# Nanobody design against a Chloroflexota SCP2 domain-containing protein

The starting design is a nanobody that sits on a largely helical surface of an SCP2 domain-containing protein from Chloroflexota.

Starting nanobody: DVQLQASGGGSVQAGGSLRLSCVASQNIVGTALFGWYRQVPGSQRERVALIFLDDTEYAGSVEGRFTISRDNAKNSIYLQMNNLKPEDSAVYYCRAFRIRSYWGQGTQVTVSS

Target: MAVFKDSQQFYDTVGELMQRAKTDPAIGPKIAKSGVIIQFKYTDPEAMTTVNAKAKPTQPGAFVDVVNGPTDLKPDIQMTMQADVAHQFWQGKLNLVEALAKKKIILKGNQLKVLGLLPAVEPLYKKYPELLKEKGMENLISN

Predicted structure:
Amino acid sequence: MAVFKDSQQFYDTVGELMQRAKTDPAIGPKIAKSGVIIQFKYTDPEAMTTVNAKAKPTQPGAFVDVVNGPTDLKPDIQMTMQADVAHQFWQGKLNLVEALAKKKIILKGNQLKVLGLLPAVEPLYKKYPELLKEKGMENLISN
Amino acid sequence: DVQLQASGGGSVQAGGSLRLSCVASQNIVGTALFGWYRQVPGSQRERVALIFLDDTEYAGSVEGRFTISRDNAKNSIYLQMNNLKPEDSAVYYCRAFRIRSYWGQGTQVTVSS
Repeated sequence: MAVFKDSQQFYDTVGELMQRAKTDPAIGPKIAKSGVIIQFKYTDPEAMTTVNAKAKPTQPGAFVDVVNGPTDLKPDIQMTMQADVAHQFWQGKLNLVEALAKKKIILKGNQLKVLGLLPAVEPLYKKYPELLKEKGMENLISN
Repeated sequence: DVQLQASGGGSVQAGGSLRLSCVASQNIVGTALFGWYRQVPGSQRERVALIFLDDTEYAGSVEGRFTISRDNAKNSIYLQMNNLKPEDSAVYYCRAFRIRSYWGQGTQVTVSS
């Protein structure tokens, strides 16, 4: 059974985590140094988040721009996964190397540039469950 | 938990070479992201080199002089440092990342003029 009821719920949780990260001084500058556009395409439900570290940020207080939803931006790196896989990842329950090998995540582009960002986003593993609790969605935290 | 043991530091004259080693307590070299970092007193740790499987990336200040490599059979990651300069003097740390980060203890590299 899918974790998320619809795309809006996904954007309100995983999508919101990304929006919070863009202005976080502990995380945002490290993502900005990547210098690439990374697009996450999700299924079940359908969703899309695009992180633009290639251009100067235009959003208030942002170190990188984050767009939830469709965009004309052409990504340097595209990652495709079921929404449930992203949910497990942000809870710190997914080994990305195994997910790529088992094709739970399909990555197009320079994988070392994405993998090199993993240490920078590690603080989000704690912030994601906290965000779910803030939104009254702590029932999603288990499995 | 994964434990990382870094070694191979020492003193060398400018232009010399050193090889750092990082041994993991578990067989994770083929399934983790590894990096070498360095730190001088009063500064943040800076990433020097990164390896995942056969893909590598280097800081610009060391590219062409340093080589990161792995040996899965020995659960080890290496940093070959050639043409060393005084500005390379630092404590060097290895880091492994699977789901979370693991750090080795530092090994001192001192390069004299």

Numbering is sequential along each chain and follows no antibody scheme. The binder's CDR2 covers target V97, Q111, L112 and L115, with CDR1 also touching L115. CDR3 spans the target's G92–N95 loop and its helical residues L118, P119, E122 and Y125. All structures and outcomes here are computed, not measured.

## Round 1: L to A at position 33

Binder L33, in CDR1, rests against target L115. Shortening it gives a large predicted loss. No reliable pose emerges, so lost hydrophobic packing is only a possible cause.

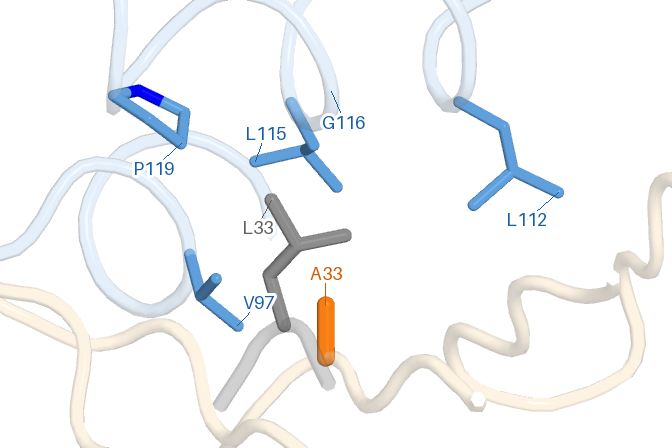
L to A at position 33 near target L115, with the old side chain gray, the new one orange and target residues blue. Throughout, dashed lines are the polar contacts of just the one model drawn; a bond that most other predictions lack is treated as absent in the text.

## Round 2: L to V at position 50, F to Y at 52, F to I at 97, I to F at 99

Binder L50 and F52 cover the target patch around L112 and L115, while binder F97 and I99 meet the P119 region and the loop. The variant underperforms badly in silico. It cannot be placed confidently, and no single mutation can be blamed.

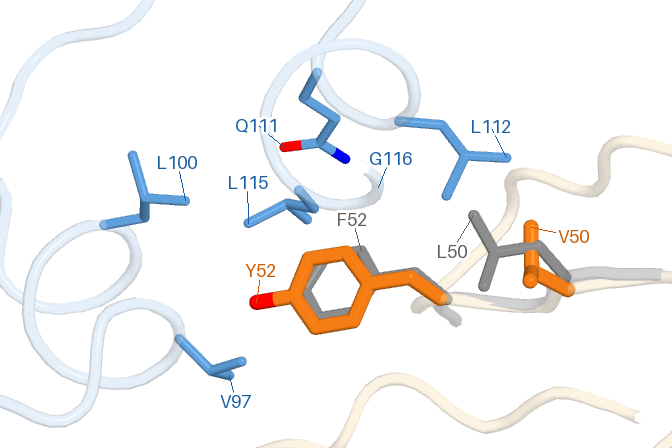
F to Y at position 52 and L to V at 50, overlaid on the earlier pose near target Q111, L112 and L115.

## Round 3: G to S at position 30, Y to E at 58, F to Y at 97, I to G at 99

Of these binder residues, only F97 and I99 touch the target steadily. The predicted effect is negative. The pose is uncertain, though glycine may cost the binder its packing against the target loop.

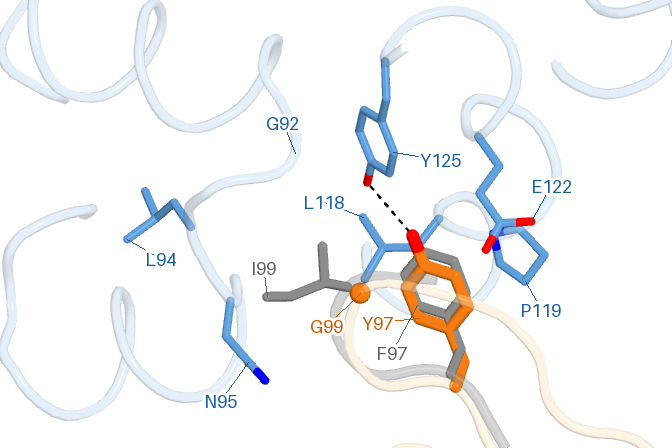
F to Y at position 97 and I to G at 99, near target L94, L118 and Y125.

## Round 4: R to W at position 98

Binder R98, in CDR3, only grazes target N95. Tryptophan is predicted to diminish binding. There is no dependable pose to show why.

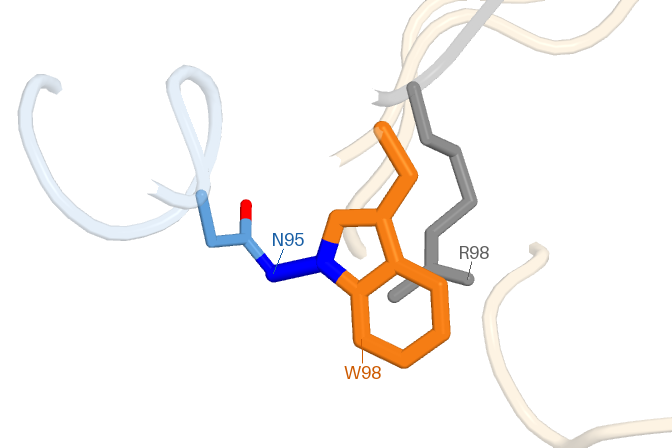
R to W at position 98, beside target N95.

## Round 5: F to Y at position 52, D to Y at 55, T to V at 56, E to I at 57

Binder F52 touches target V97, Q111 and L115, and binder D55 hydrogen-bonds to Q111. The other two brush target L112. This variant is expected to be a much weaker binder. Its placement is unresolved, and the starting design remains the baseline.

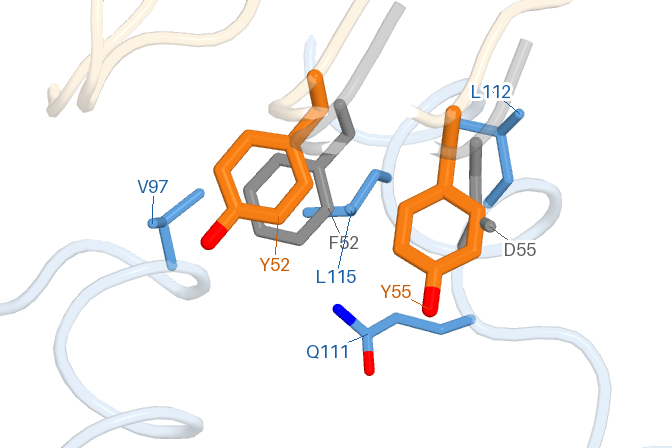
F to Y at position 52 and D to Y at 55, near target Q111 and L112.

## Round 6: V to F at position 29, L to A at 33, L to R at 53, F to I at 97

Binder V29 and L53 make no lasting contact. Binder L33 meets target L115, and binder F97 meets target L118, P119 and E122. Together the mutations bring a large predicted gain and become the baseline.

Binder A33 still reaches target L115, I97 keeps target L118 and P119, and positions 29 and 53 still lack steady contacts. Binder T31 gains a backbone hydrogen bond to target N95, while binder D55 loses its bond to target Q111. Smaller side chains may let the nanobody settle differently, but A33 and I97 each appear in an earlier loss, so credit belongs to the combination.

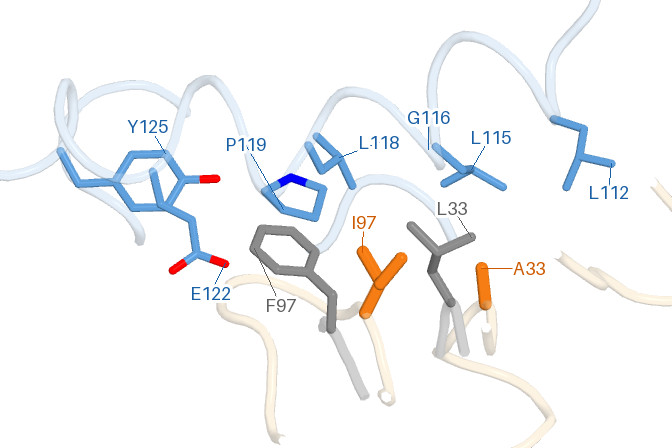
F to I at position 97 and L to A at 33, near target L115, L118 and P119.

## Round 7: F to I at position 52, D to N at 55

Binder F52 lies against target V97, Q111 and L115, and binder D55 against target L112. The predicted effect is strongly negative. I52 trades target Q111 for L112, and binder A33 and R47 lose packing, which suggests that the disturbance spreads beyond CDR2.

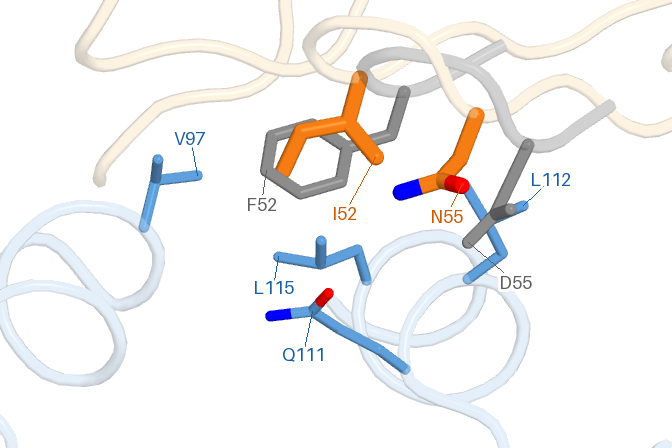
F to I at position 52 and D to N at 55, near target V97, L112 and L115.

## Round 8: F to M at position 52, D to N at 55, I to W at 99, R to L at 100

The same CDR2 pair changes along with binder I99, which lines the target loop, and R100, which hydrogen-bonds to the backbone of target G92. A large predicted loss follows. No trustworthy pose is available, although leucine's side chain cannot replace arginine's hydrogen bond.

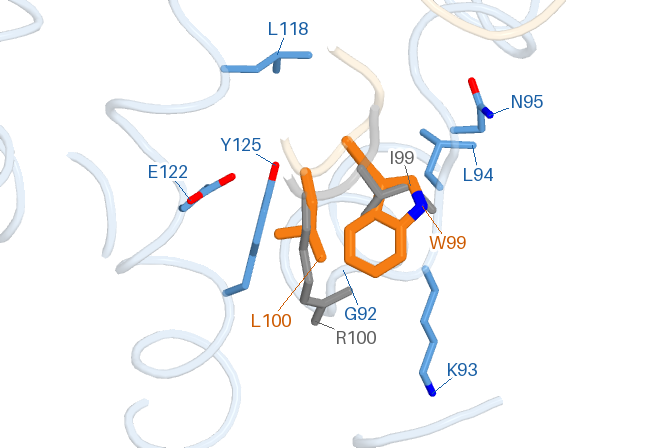
I to W at position 99 and R to L at 100, near target G92, L94 and Y125.

## Round 9: T to W at position 31

Binder T31 bonds through its backbone to target N95 and touches target E98. Tryptophan is predicted to diminish binding sharply. It keeps both contacts and adds target V97 and A101, so the contacts do not explain the loss.

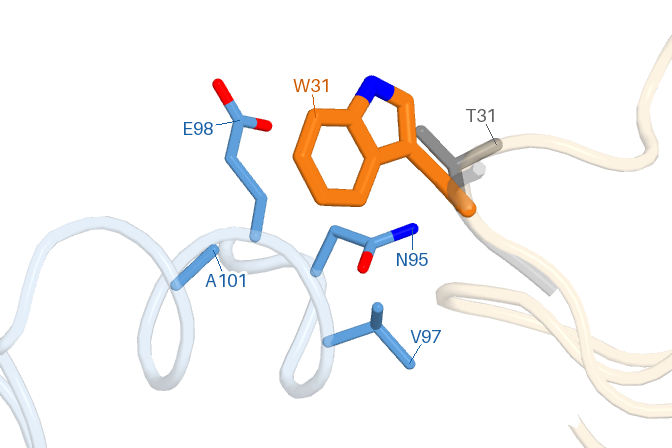
T to W at position 31, near target N95, V97, E98 and A101.

## Round 10: F to Y at position 52

This mutation adds a hydroxyl to the binder ring that meets target V97, Q111 and L115. It underperforms in silico. The partners are unchanged, so the added bulk may simply fit poorly.

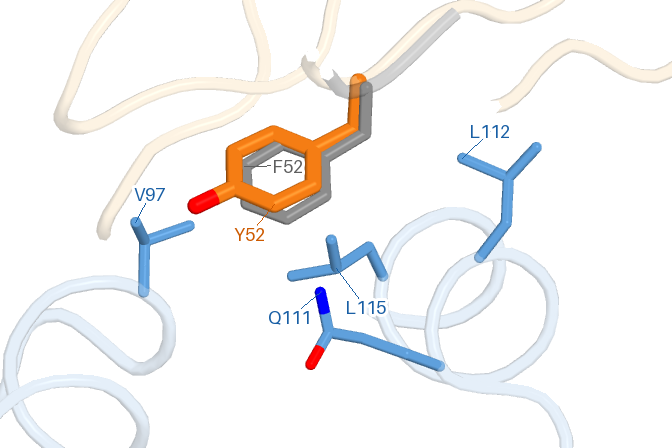
F to Y at position 52, near target V97, Q111 and L115.

## Round 11: T to Y at position 31, D to L at 55

Binder T31 contacts target N95 and E98, and binder D55 leans on target L112. The pair yields a predicted loss. Those contacts survive, but binder F52 leaves target Q111, perhaps reflecting a shift in CDR2.

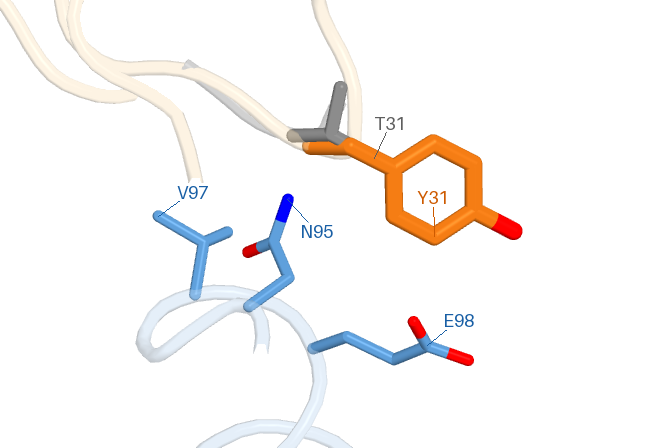
T to Y at position 31, near target N95 and E98.

## Round 12: I to L at position 51, R to M at 95

Binder I51 skims target L112, and binder R95 rests on target P119. The variant outperforms the baseline in silico and replaces it.

Neither new side chain makes much contact, but CDR3 rearranges. Binder R98 gains a backbone-to-backbone hydrogen bond with target L96, binder I97 swaps target P119 for L115, and binder S101 takes up P119. Binder A33 lets go of L115. Better seating of CDR3 may explain the gain, though neither mutation is tested alone.

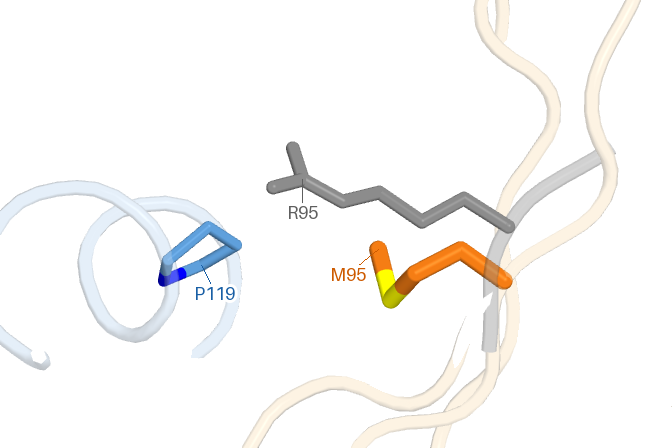
R to M at position 95, beside target P119.

## Round 13: G to L at position 30, L to F at 50

Binder G30 hardly reaches target V97, while binder L50 sits on target L112. The predicted effect is negative. F50 extends to target L115 and G116, so lost contact is not the explanation. Crowding or the loss of glycine's flexibility might be.

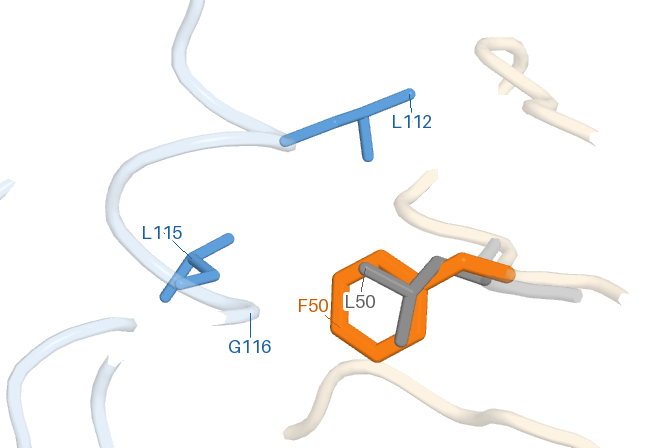
L to F at position 50, near target L112, L115 and G116.

## Round 14: I to Y at position 97

Binder I97 nestles against target L115 and L118. With tyrosine, the design is expected to be a weaker binder. Y97 hydrogen-bonds to target Y125 but leaves L115, and binder R98 loses its backbone bond to target L96. The new bond apparently fails to repay those losses.

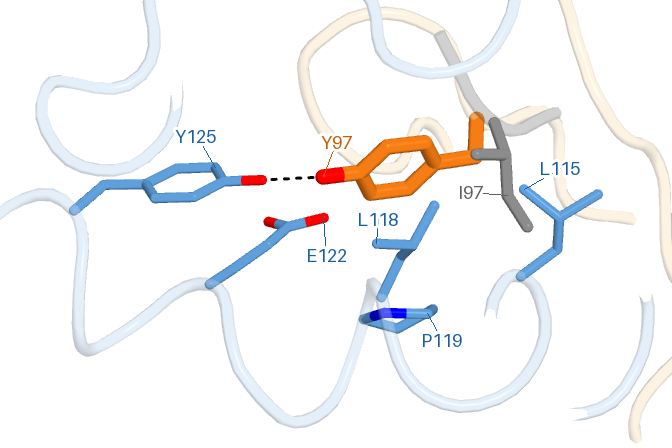
I to Y at position 97, near target L115, L118 and Y125.

## Round 15: R to W at position 98

Binder R98 now pairs its backbone with target L96. On this baseline, the predicted loss is large. W98 bonds to target N95 instead, while binder T31 and I99 lose their backbone bonds to target N95 and Y125. The bulky ring probably displaces CDR3.

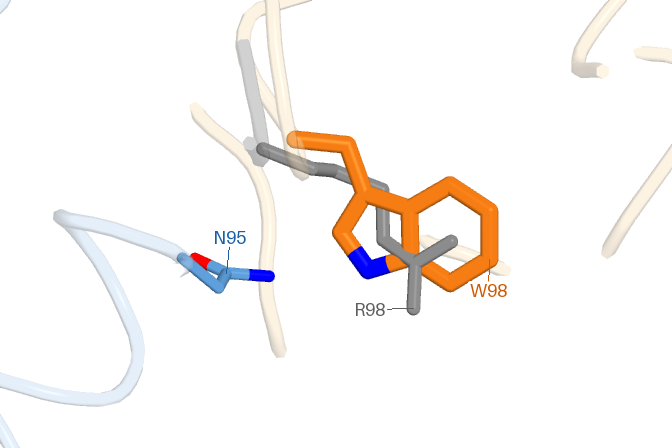
R to W at position 98, beside target N95.

## Round 16: F to N at position 52

A small amide replaces the binder ring lying on target V97, Q111 and L115. The mutation is predicted to boost binding and joins the baseline. N52 gives up V97, keeps L115 and hydrogen-bonds to Q111. A compact polar partner seems to suit this glutamine better than an aromatic ring does.

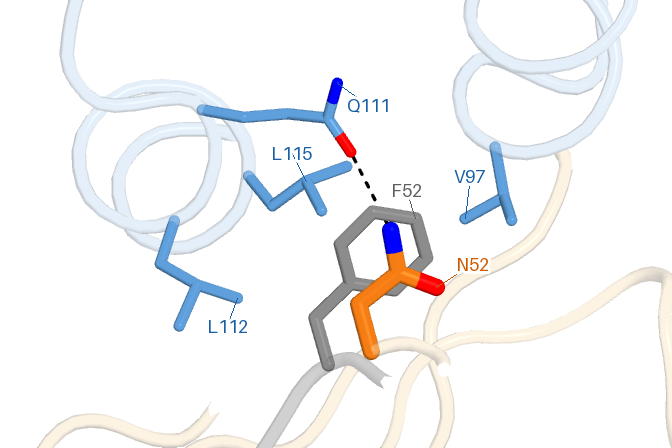
F to N at position 52, near target Q111 and L115.

## Round 17: I to Y at position 97, I to L at 99

Binder I97 touches target L115 and L118. Binder I99 lines the target loop and bonds through its backbone to target Y125. The variant underperforms in silico. Y97 again bonds to Y125, but the binder's backbone bonds at 98 and 99 disappear, suggesting a less well seated CDR3.

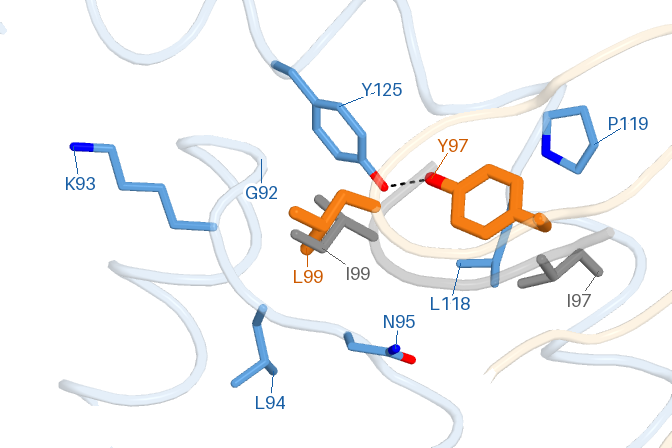
I to L at position 99 and I to Y at 97, near target L94, L118 and Y125.

## The final design

The best design comes from round 16: DVQLQASGGGSVQAGGSLRLSCVASQNIFGTAAFGWYRQVPGSQRERVALLNRDDTEYAGSVEGRFTISRDNAKNSIYLQMNNLKPEDSAVYYCMAIRIRSYWGQGTQVTVSS

It carries the mutations of rounds 6, 12 and 16. Its modelled interface is confident, and it is expected to be a much stronger binder than the start. The framework also takes part, with Q44 hydrogen-bonding to target K33 and W103 resting on target P119.

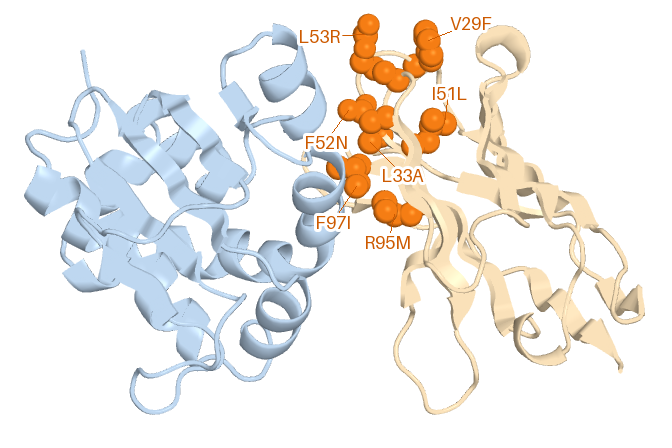
The final complex, with the target pale blue, the binder pale orange and side chains that differ from the start as orange spheres.

## What this target wants from a binder

The predictions favor medium-sized aliphatic side chains on the target's leucines: binder L50 on L112, I97 on L115 and L118, and I99 on L94. At binder position 52 they favor a small polar residue, asparagine, that bonds to target Q111.

They also favor keeping the backbone hydrogen bonds from binder T31, R98, I99 and S101 to target N95, L96, Y125 and E122, respectively. Binder A33 and M95 are supported only alongside their companion mutations.

The predictions disfavor added aromatic bulk. Tryptophan at binder position 31 or 98 and tyrosine at 52 or 97 each give a predicted loss on their own, even where they add contacts.